# Nanobody designs against a Lysobacter winged helix regulator

The target was a winged helix family transcriptional regulator from Lysobacter.

Target sequence: MGDLTLRTMTCPDPPLLVFDDIAIDLNGRRLLRAGEEQPLDPRAFAVLCLLARSPGQVFSPEEILDEVWGHRRVPPGAVGQIVGVLRAALGDDVHQPRYLHAVRGYGYRFDRPDG

Starting nanobody sequence: QVQLVESGGGLVQAGGSLRLSCAASGSIYRILGMGWYRQAPGKQRELVAAIYIGGILDYADSVKGRFTISRGNAKNTVYLQMNSLSVEDTAVYYCAAVSGSKGYYIINSNSFNYWGQGTQVTVSS

Predicted starting complex, target first:
């Protein structure tokens, strides 16, 4: 088995990220809000994991494509569309974001809630 | 300090059922997960089942389909329903919890930091 991206660097056990009413089951590939699973396709879930595992870090759309798609041959705005899907699944608001922030001119960032 | 009180252990015939309960009390800010571990004589303690905030469940392969973890109506209470018991299920069962402050958490098997005194489950053939 070859080295698979980020799995071998970080988690000897299945990690779970928890904040507010959100739980992200990284190994089960499930997002739950208020106890209810929020359906995400695999690429949307991978973008969520990339951002949420590195809170505070700004990722450019190109970096997100490189990490999640492994290439950049996608329709224009594909990353922005996925971020919109993630905001809906998290109950986030693009105008007063709690979790997913667009950093104009740079990319996207996940912020830790409540510090 | 969080204190965990288990109950419901005992002697049961193979094929039978038992229900364990655990209640957390004390200086509780936020319980992020509760679960059950077991330890048979001469063996290492192993996870049996856990329930985390958000309703995420984790079961050992050896108990899937036979055991069910659930939350009770009382806050910070969990139950373990154990069906189709066999002699291999004989062990001391420990309630465990992970508690934390406000904010963002990464939770894994090393996160359980509170433990009960344990309750004996003995399955006779």
């Amino acid at each position: 088995m070859g080295d698979l991206t980020l799995r071998t660097m970080t988690c000897p056990d299945p990690p779970l990220l928890v904040f507010d009413d959100i739980a992200i089951d990284l190994n089960g590939r499930r997002l739950l809000r208020a106890g209810e699973e929020q359906p995400l396709d695999p690429r949307a879930f991978a973008v969520l994991c990339l951002l949420a595992r590195s809170p505070g870090q700004v990722f450019s759309p190109e970096e997100i494509l490189d990490e999640v798609w492994g290439h950049r041959r996608v329709p224009p705005g594909a990353v922005g569309q996925i971020v919109g899907v993630l905001r809906a699944a998290l109950g986030d608001d693009v105008h007063q974001p709690r979790y997913l922030h667009a950093v104009r001119g740079y990319g996207y960032r996940f912020d830790r809630p409540d510090g | 300090q969080v204190q965990l009180v288990e109950s419901g252990g005992g002697l049961v015939q193979a094929g039978g059922s038992l229900r364990l309960s655990c209640a957390a009390s004390g200086s509780i800010y936020r319980i992020l997960g509760m679960g059950w571990y077991r330890q048979a004589p001469g063996k290492q303690r192993e996870l049996v089942a856990a329930i985390y905030i958000g309703g995420i469940l984790d079961y050992a392969d050896s108990v899937k389909g036979r055991f069910t973890i659930s939350r009770g109506n009382a806050k910070n209470t969990v139950y373990l329903q154990m069906n189709s018991l066999s002699v291999e299920d004989t062990a001391v069962y420990y309630c465990a919890a992970v508690s934390g402050s406000k904010g963002y958490y990464i939770i894994n098997s090393n996160s359980f930091n509170y433990w009960g005194q344990g309750t004996q489950v003995t399955v006779s053939s």

All structures and effects on binding were predicted computationally rather than measured.

## CDR2 and the neighboring loops

Design 1 introduced G54M in the nanobody's CDR2 and I106V and N108Y in CDR3 (numbered sequentially along the chain). Gly54 had only grazed target Leu32 and Gly35, Ile106 had rested on target Leu17, and Asn108 had brushed target Asp13 and Pro14. The design came out ahead in the prediction and became the best design so far. Met54 lay across target Asp21, Ile22, Ala23 and Gly35, Val106 met target Pro15 and Leu17, and Tyr108 covered target Asp13 and Pro15. Binder Arg30 lost a hydrogen bond to the target's Asp20 backbone, and binder Ile107 lost contact with target Val18. The added packing probably outweighed these losses, although individual contributions were not separated.

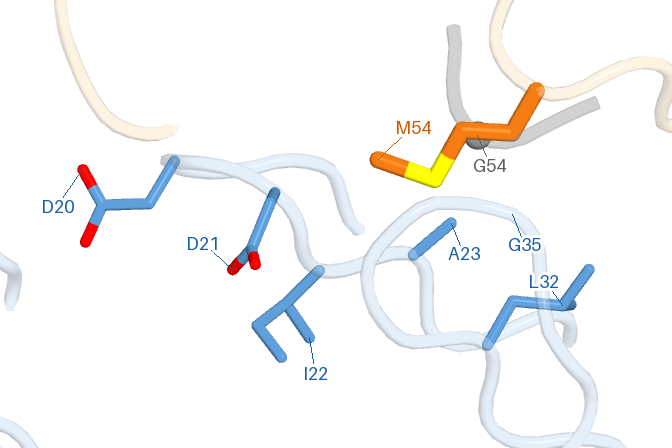
G54M, with the old residue in gray, the new side chain in orange and target Asp20, Asp21, Ile22, Ala23, Leu32 and Gly35 in blue. In every panel, a dashed line is a polar contact in that particular model; some don't hold up in repeat predictions, and the text doesn't count them.

Design 2 made the mutation I53L, where isoleucine had leaned on target Val18. It fell behind the best design so far in the prediction and was dropped. No reliable pose emerged, but isoleucine's branch near the backbone may fit against Val18 better than leucine's more distant one.

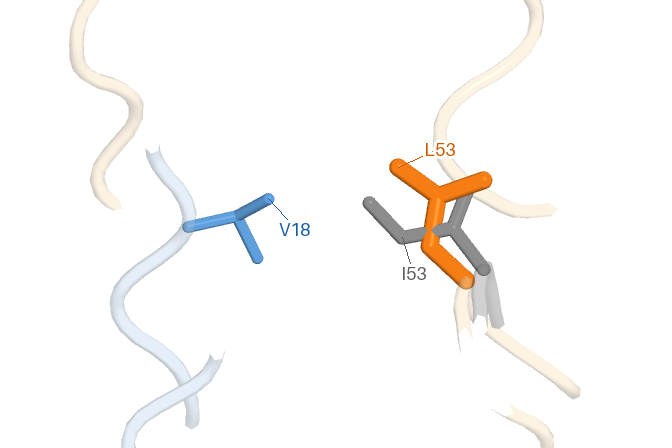
I53L beside target Val18.

Design 3 carried I31L, at a CDR1 position with no lasting target contact. The prediction was about level, and the mutation was not kept. Leucine also stayed clear of the target, consistent with a conservative exchange outside the interface.

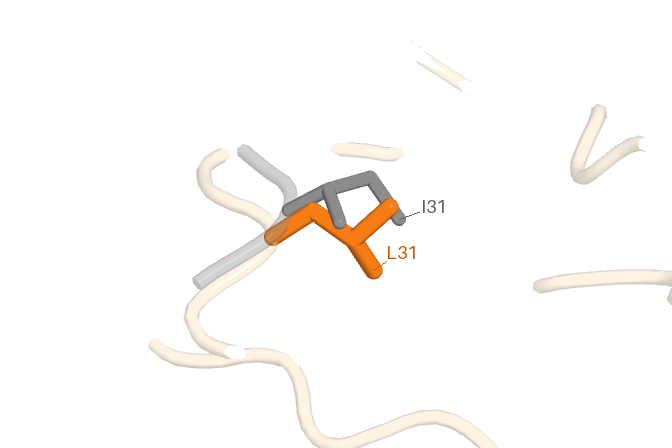
I31L, with no target residue near enough to draw.

Design 4 combined M54L, I56L and K102D. Met54 had covered the target patch around Ile22, Ile56 had touched target Leu16, Asp25 and Leu32, and Lys102 had met target Gly115. This combination came out behind in the prediction. Its placement was uncertain, but the leucines may have fitted less closely, or the new aspartate may have been repelled by the target's acidic C-terminal end.

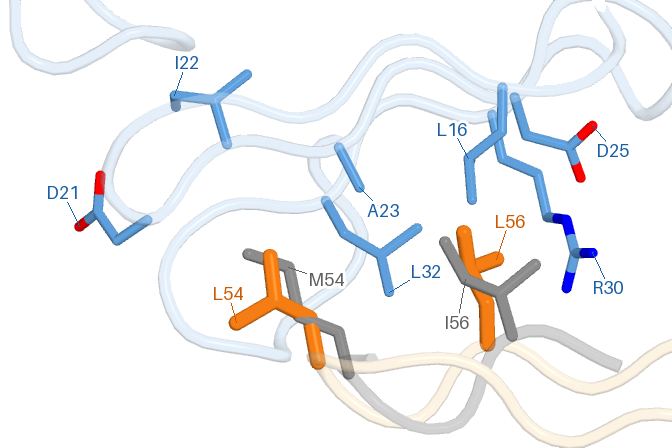
M54L and I56L with target Leu16, Asp21, Ile22, Ala23, Asp25, Arg30 and Leu32.

Design 5 contained M54D, Y108N and N113D. Met54 had lain on the target's Ile22 patch and Tyr108 on target Asp13 and Pro15, while Asn113 had no persistent partner. The prediction put it far behind, without a dependable pose. An aspartate near target Asp21 and the loss of the tyrosine ring were both plausible costs.

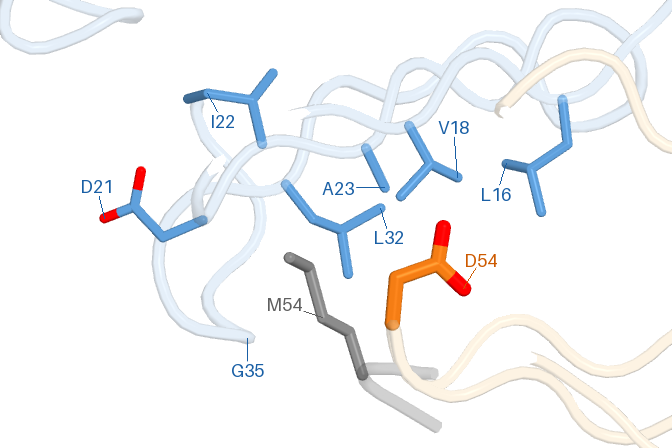
M54D laid onto the earlier design's pose, near target Asp21, Ile22, Ala23 and Leu32.

## Along the target's Leu16–Phe19 strand

Design 6 altered CDR3 with Y104E, I107V and Y108I. Tyr104 had nestled among target Phe19, Phe110, Arg112 and Pro113 and hydrogen-bonded to the backbone of target Ala52. Ile107 had both packed and paired backbones with target Leu16, and Tyr108 had covered target Asp13 and Pro15. The design came out far behind in the prediction and could not be placed reliably. Glutamate probably suited the largely nonpolar pocket poorly, though the other mutations may have contributed.

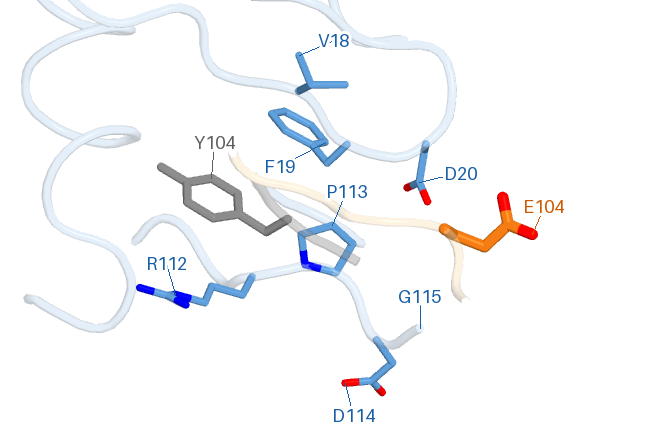
Y104E laid onto the earlier design's pose, near target Phe19, Asp20, Arg112 and Pro113.

Design 7 introduced Y105G, I107F and Y108F. Tyr105 and Ile107 had formed backbone hydrogen bonds with target Val18 and Leu16, respectively, and Tyr108 had met target Asp13 and Pro15. In the prediction it trailed far behind, with its binding mode unresolved. Such strand pairing depends on backbone shape, which a flexible glycine or a bulky ring at 107 could have disturbed.

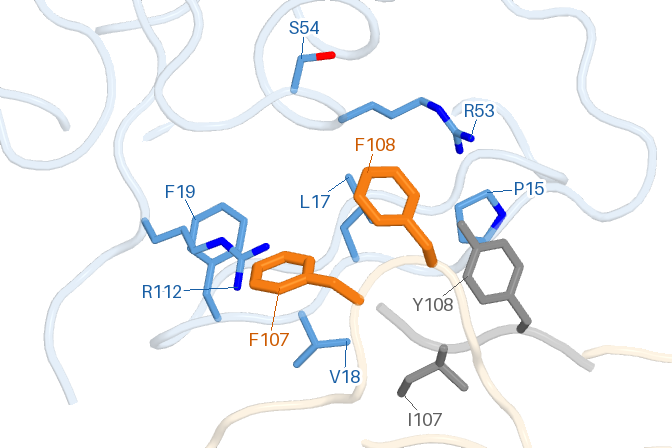
Y108F and I107F laid onto the earlier design's pose, near target Pro15, Leu17, Val18 and Arg53.

Design 8 tested Y52L alone, replacing a CDR2 tyrosine that had rested against target Leu16. It came out far behind in the prediction. No trustworthy pose was obtained, but the result suggested that hydrophobicity was insufficient here: the ring may cover Leu16 or brace the binder's loops as leucine cannot.

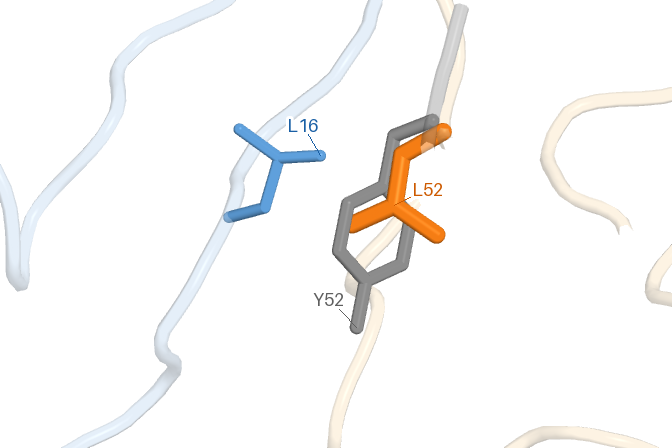
Y52L beside target Leu16.

Design 9 combined K102L, Y104W and V106Y. Lys102 had touched target Gly115, Tyr104 had occupied the target's Phe19 pocket, and Val106 had contacted target Pro15 and Leu17. The prediction placed it behind. Leu102 made no stable contact. Trp104 added packing against target Leu17, Ala52 and Pro55 but lacked the hydrogen bond to Ala52. Tyr106 kept target Leu17, left Pro15 and hydrogen-bonded to the backbone of target Arg53. The new contacts apparently did not compensate for those lost.

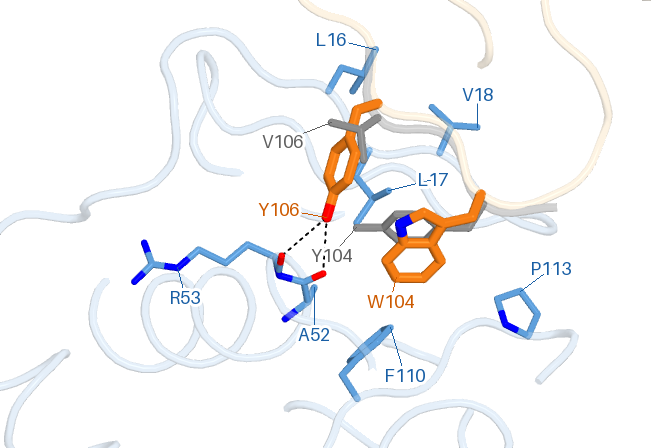
Y104W and V106Y with target Leu17, Ala52, Arg53, Phe110 and Pro113.

## Loop positions in and around the interface

Design 10 reversed a single earlier mutation with M54G, removing the side chain that had spanned target Asp21, Ile22, Ala23 and Gly35. It landed far behind in the prediction and had no well-defined pose. Because binder Val106 and Tyr108 remained, this isolated methionine as an important contributor, probably through its reach across that patch.

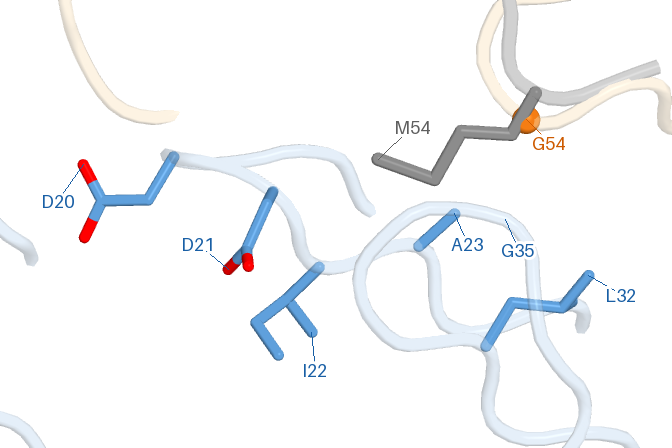
M54G with target Asp20, Asp21, Ile22, Ala23, Leu32 and Gly35.

Design 11 carried S101G, at a CDR3 serine without sustained target contact. It came out ahead in the prediction and became the best design so far. Gly101 did not engage the target either, so its contacts did not explain the gain. Glycine may have allowed the loop to turn with less strain.

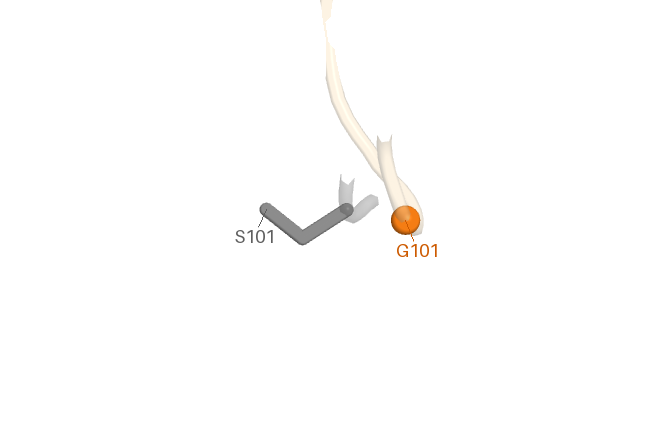
S101G, with no target residue near enough to draw.

Design 12 brought together Y52L, G103D and Y105F. Tyr52 had touched target Leu16, Gly103 had skimmed target Val18, Phe19, Asp20, Pro113 and Gly115, and Tyr105 had paired backbones with target Val18. The prediction left it far behind, with no clear placement. Y52L had been costly alone and might have sufficed, although an aspartate crowded near target Asp20 could have added to the loss.

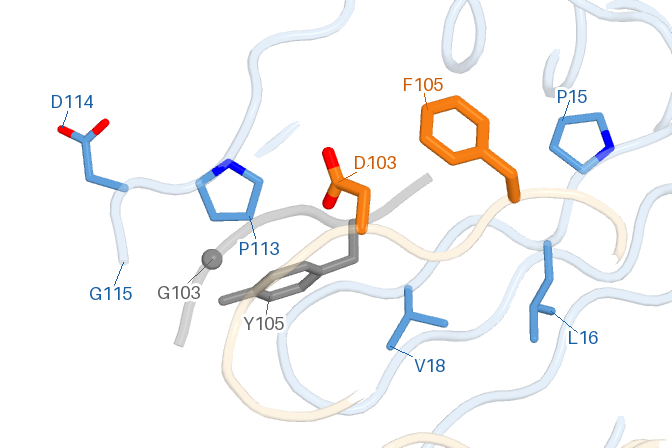
Y105F and G103D laid onto the earlier design's pose, near target Leu16, Val18, Pro113 and Asp114.

Design 13 made the mutation V106F, where valine had sat against target Pro15 and Leu17. It came out roughly even in the prediction, so valine stayed. Phe106 contacted target Pro14, Leu17 and Arg53, while binder Tyr108 shifted from target Pro15 to Pro14. The site seemed to accept a ring by trading one set of contacts for another.

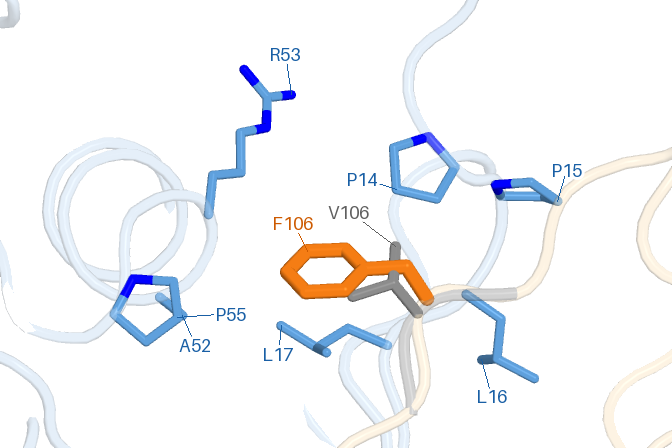
V106F with target Pro14, Pro15, Leu17 and Arg53.

Design 14 contained Y52I, Y104I and V106Y. Tyr52 had met target Leu16, Tyr104 had filled the target's Phe19 pocket, now also touching Pro55, and Val106 had met target Pro15 and Leu17. It finished far behind in the prediction. With the pose uncertain, the likeliest explanation was the loss of both original rings, including the hydroxyl that could reach target Ala52.

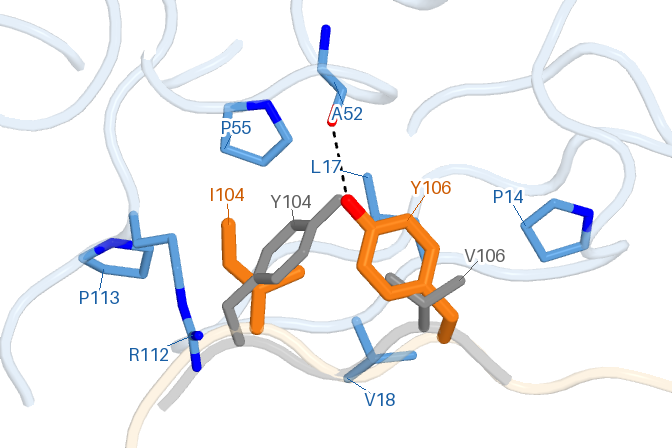
Y104I and V106Y with target Pro14, Leu17, Ala52, Pro55, Arg112 and Pro113.

Design 15 combined M54I, G103T and Y108N. In the best design so far, Met54 covered the target's Ile22 patch and Leu32, Gly103 lay lightly against target Val18 to Asp20 and the C-terminal tail, and Tyr108 touched target Pro12 and Pro15. The design came out far behind in the prediction and lacked a credible pose. Shorter side chains at 54 and 108 probably sacrificed packing, and threonine may have been too bulky at 103.

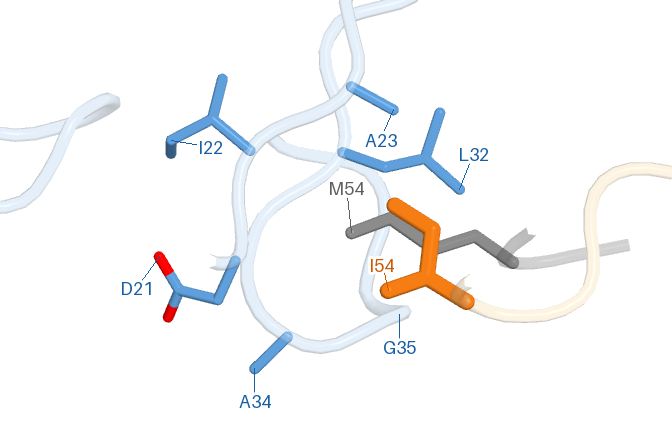
M54I with target Asp21, Ile22, Ala23, Leu32, Ala34 and Gly35.

Design 16 introduced Y52D, Y104M and Y105D. On the target, these tyrosines had engaged Leu16, the Phe19 pocket and the Val18 backbone, respectively. The prediction ranked it far behind and settled on no arrangement. Removing aromatic surface while adding negative charge near a hydrophobic strand was the probable cause.

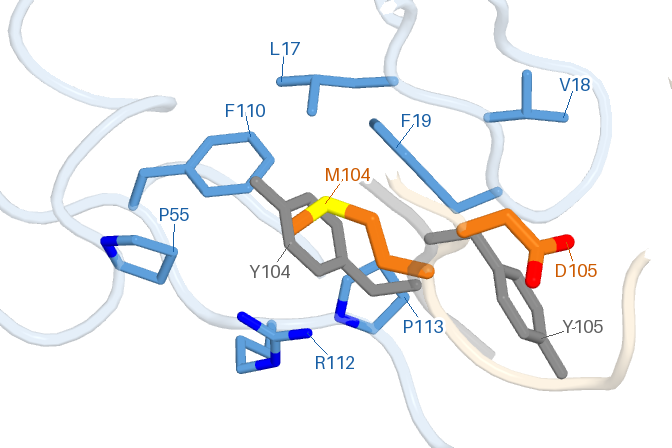
Y104M and Y105D with target Leu17, Val18, Phe19, Pro55, Phe110, Arg112 and Pro113.

## The interface flanks and the target's Asp13 loop

Design 17 carried I31L, D58N and N113D. Ile31 and Asn113 had no regular target contact, and Asp58 had only brushed target Asn27. It came out ahead in the prediction, and all three mutations were carried forward. None of the new residues held a contact with the target, leaving the gain unexplained. I31L had been neutral alone, so the relocated negative charge may have mattered, but this was not tested separately.

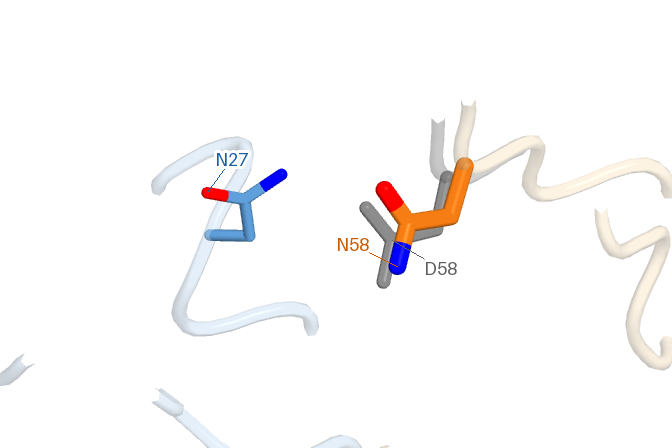
D58N beside target Asn27.

Design 18 combined M54G, Y108N and S109P. Met54 had spanned the target's Ile22 patch, Tyr108 had rested on target Pro15, and Ser109 had hydrogen-bonded to target Asp13 through both backbone and side chain. The design fell far behind in the prediction. Gly54 merely grazed target Leu32, Asn108 scarcely reached target Pro15, and Pro109 kept no contact. Proline has neither a backbone NH nor a hydroxyl, so lost hydrogen bonds probably compounded the lost packing.

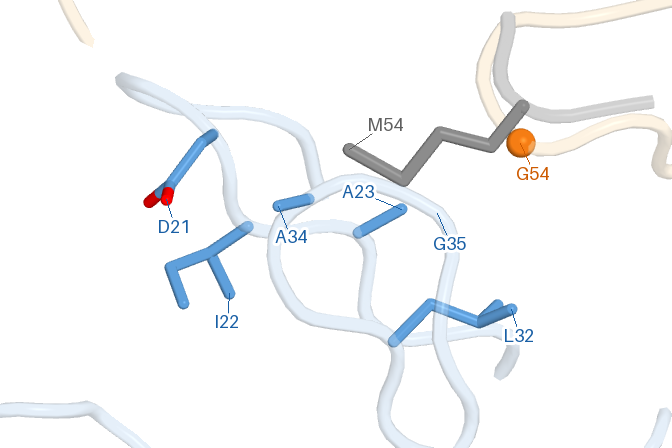
M54G with target Asp21, Ile22, Ala23, Leu32, Ala34 and Gly35.

Design 19 used M54G, Y108D and S109P, replacing the same partners of the target's Ile22 patch, Pro15 and Asp13. It too came out far behind in the prediction. Gly54 and Asp108 made only glancing contact with target Leu32 and Asp13, respectively, and Pro109 was disengaged. The aspartates may have repelled each other, although removing methionine had been very costly by itself.

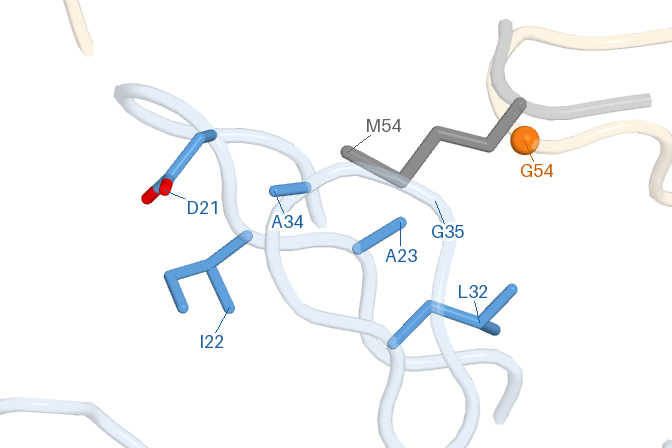
M54G facing target Asp21, Ile22, Ala23, Leu32, Ala34 and Gly35.

## The whole interface

Design 17 was the best overall, carrying I31L, G54M, D58N, S101G, I106V, N108Y and N113D. It came out far ahead of the starting nanobody in the prediction, and its interface was modelled with moderate confidence.

Final sequence: QVQLVESGGGLVQAGGSLRLSCAASGSIYRLLGMGWYRQAPGKQRELVAAIYIMGILNYADSVKGRFTISRGNAKNTVYLQMNSLSVEDTAVYYCAAVSGGKGYYVIYSNSFDYWGQGTQVTVSS

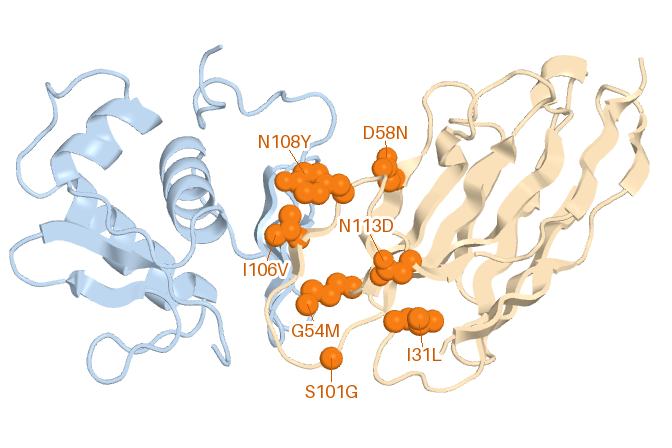
The final complex, with the target in pale blue, the binder in pale orange and side chains that differ from the start as orange spheres.

The predictions favored a binder whose CDR3 backbone paired with target Val18 and Leu16 through Tyr105 and Ile107, with nonpolar packing on either side. In CDR2, single mutations supported a long, flexible methionine at 54 for the target's Ile22 patch, an aromatic tyrosine at 52 for target Leu16, and a beta-branched isoleucine at 53 for target Val18. In the final model, binder Ile56 also packed against target Leu16 and Asp25, and binder Arg30 again hydrogen-bonded to the target's Asp20 backbone.

In CDR3, where the evidence came mostly from combined mutations, the predictions favored Tyr104 filling the target's Phe19 pocket and bonding to Ala52, Tyr108 covering target Pro15, and Ser109 donating hydrogen bonds to target Asp13. Binder position 106 accepted valine or phenylalanine against target Leu17, and glycine was preferred at 101 and possibly 103. The predictions disfavored designs that shortened binder Met54, replaced the interface tyrosines with aliphatic or acidic residues, put proline at 109, or placed negative charge beside the target's aspartates.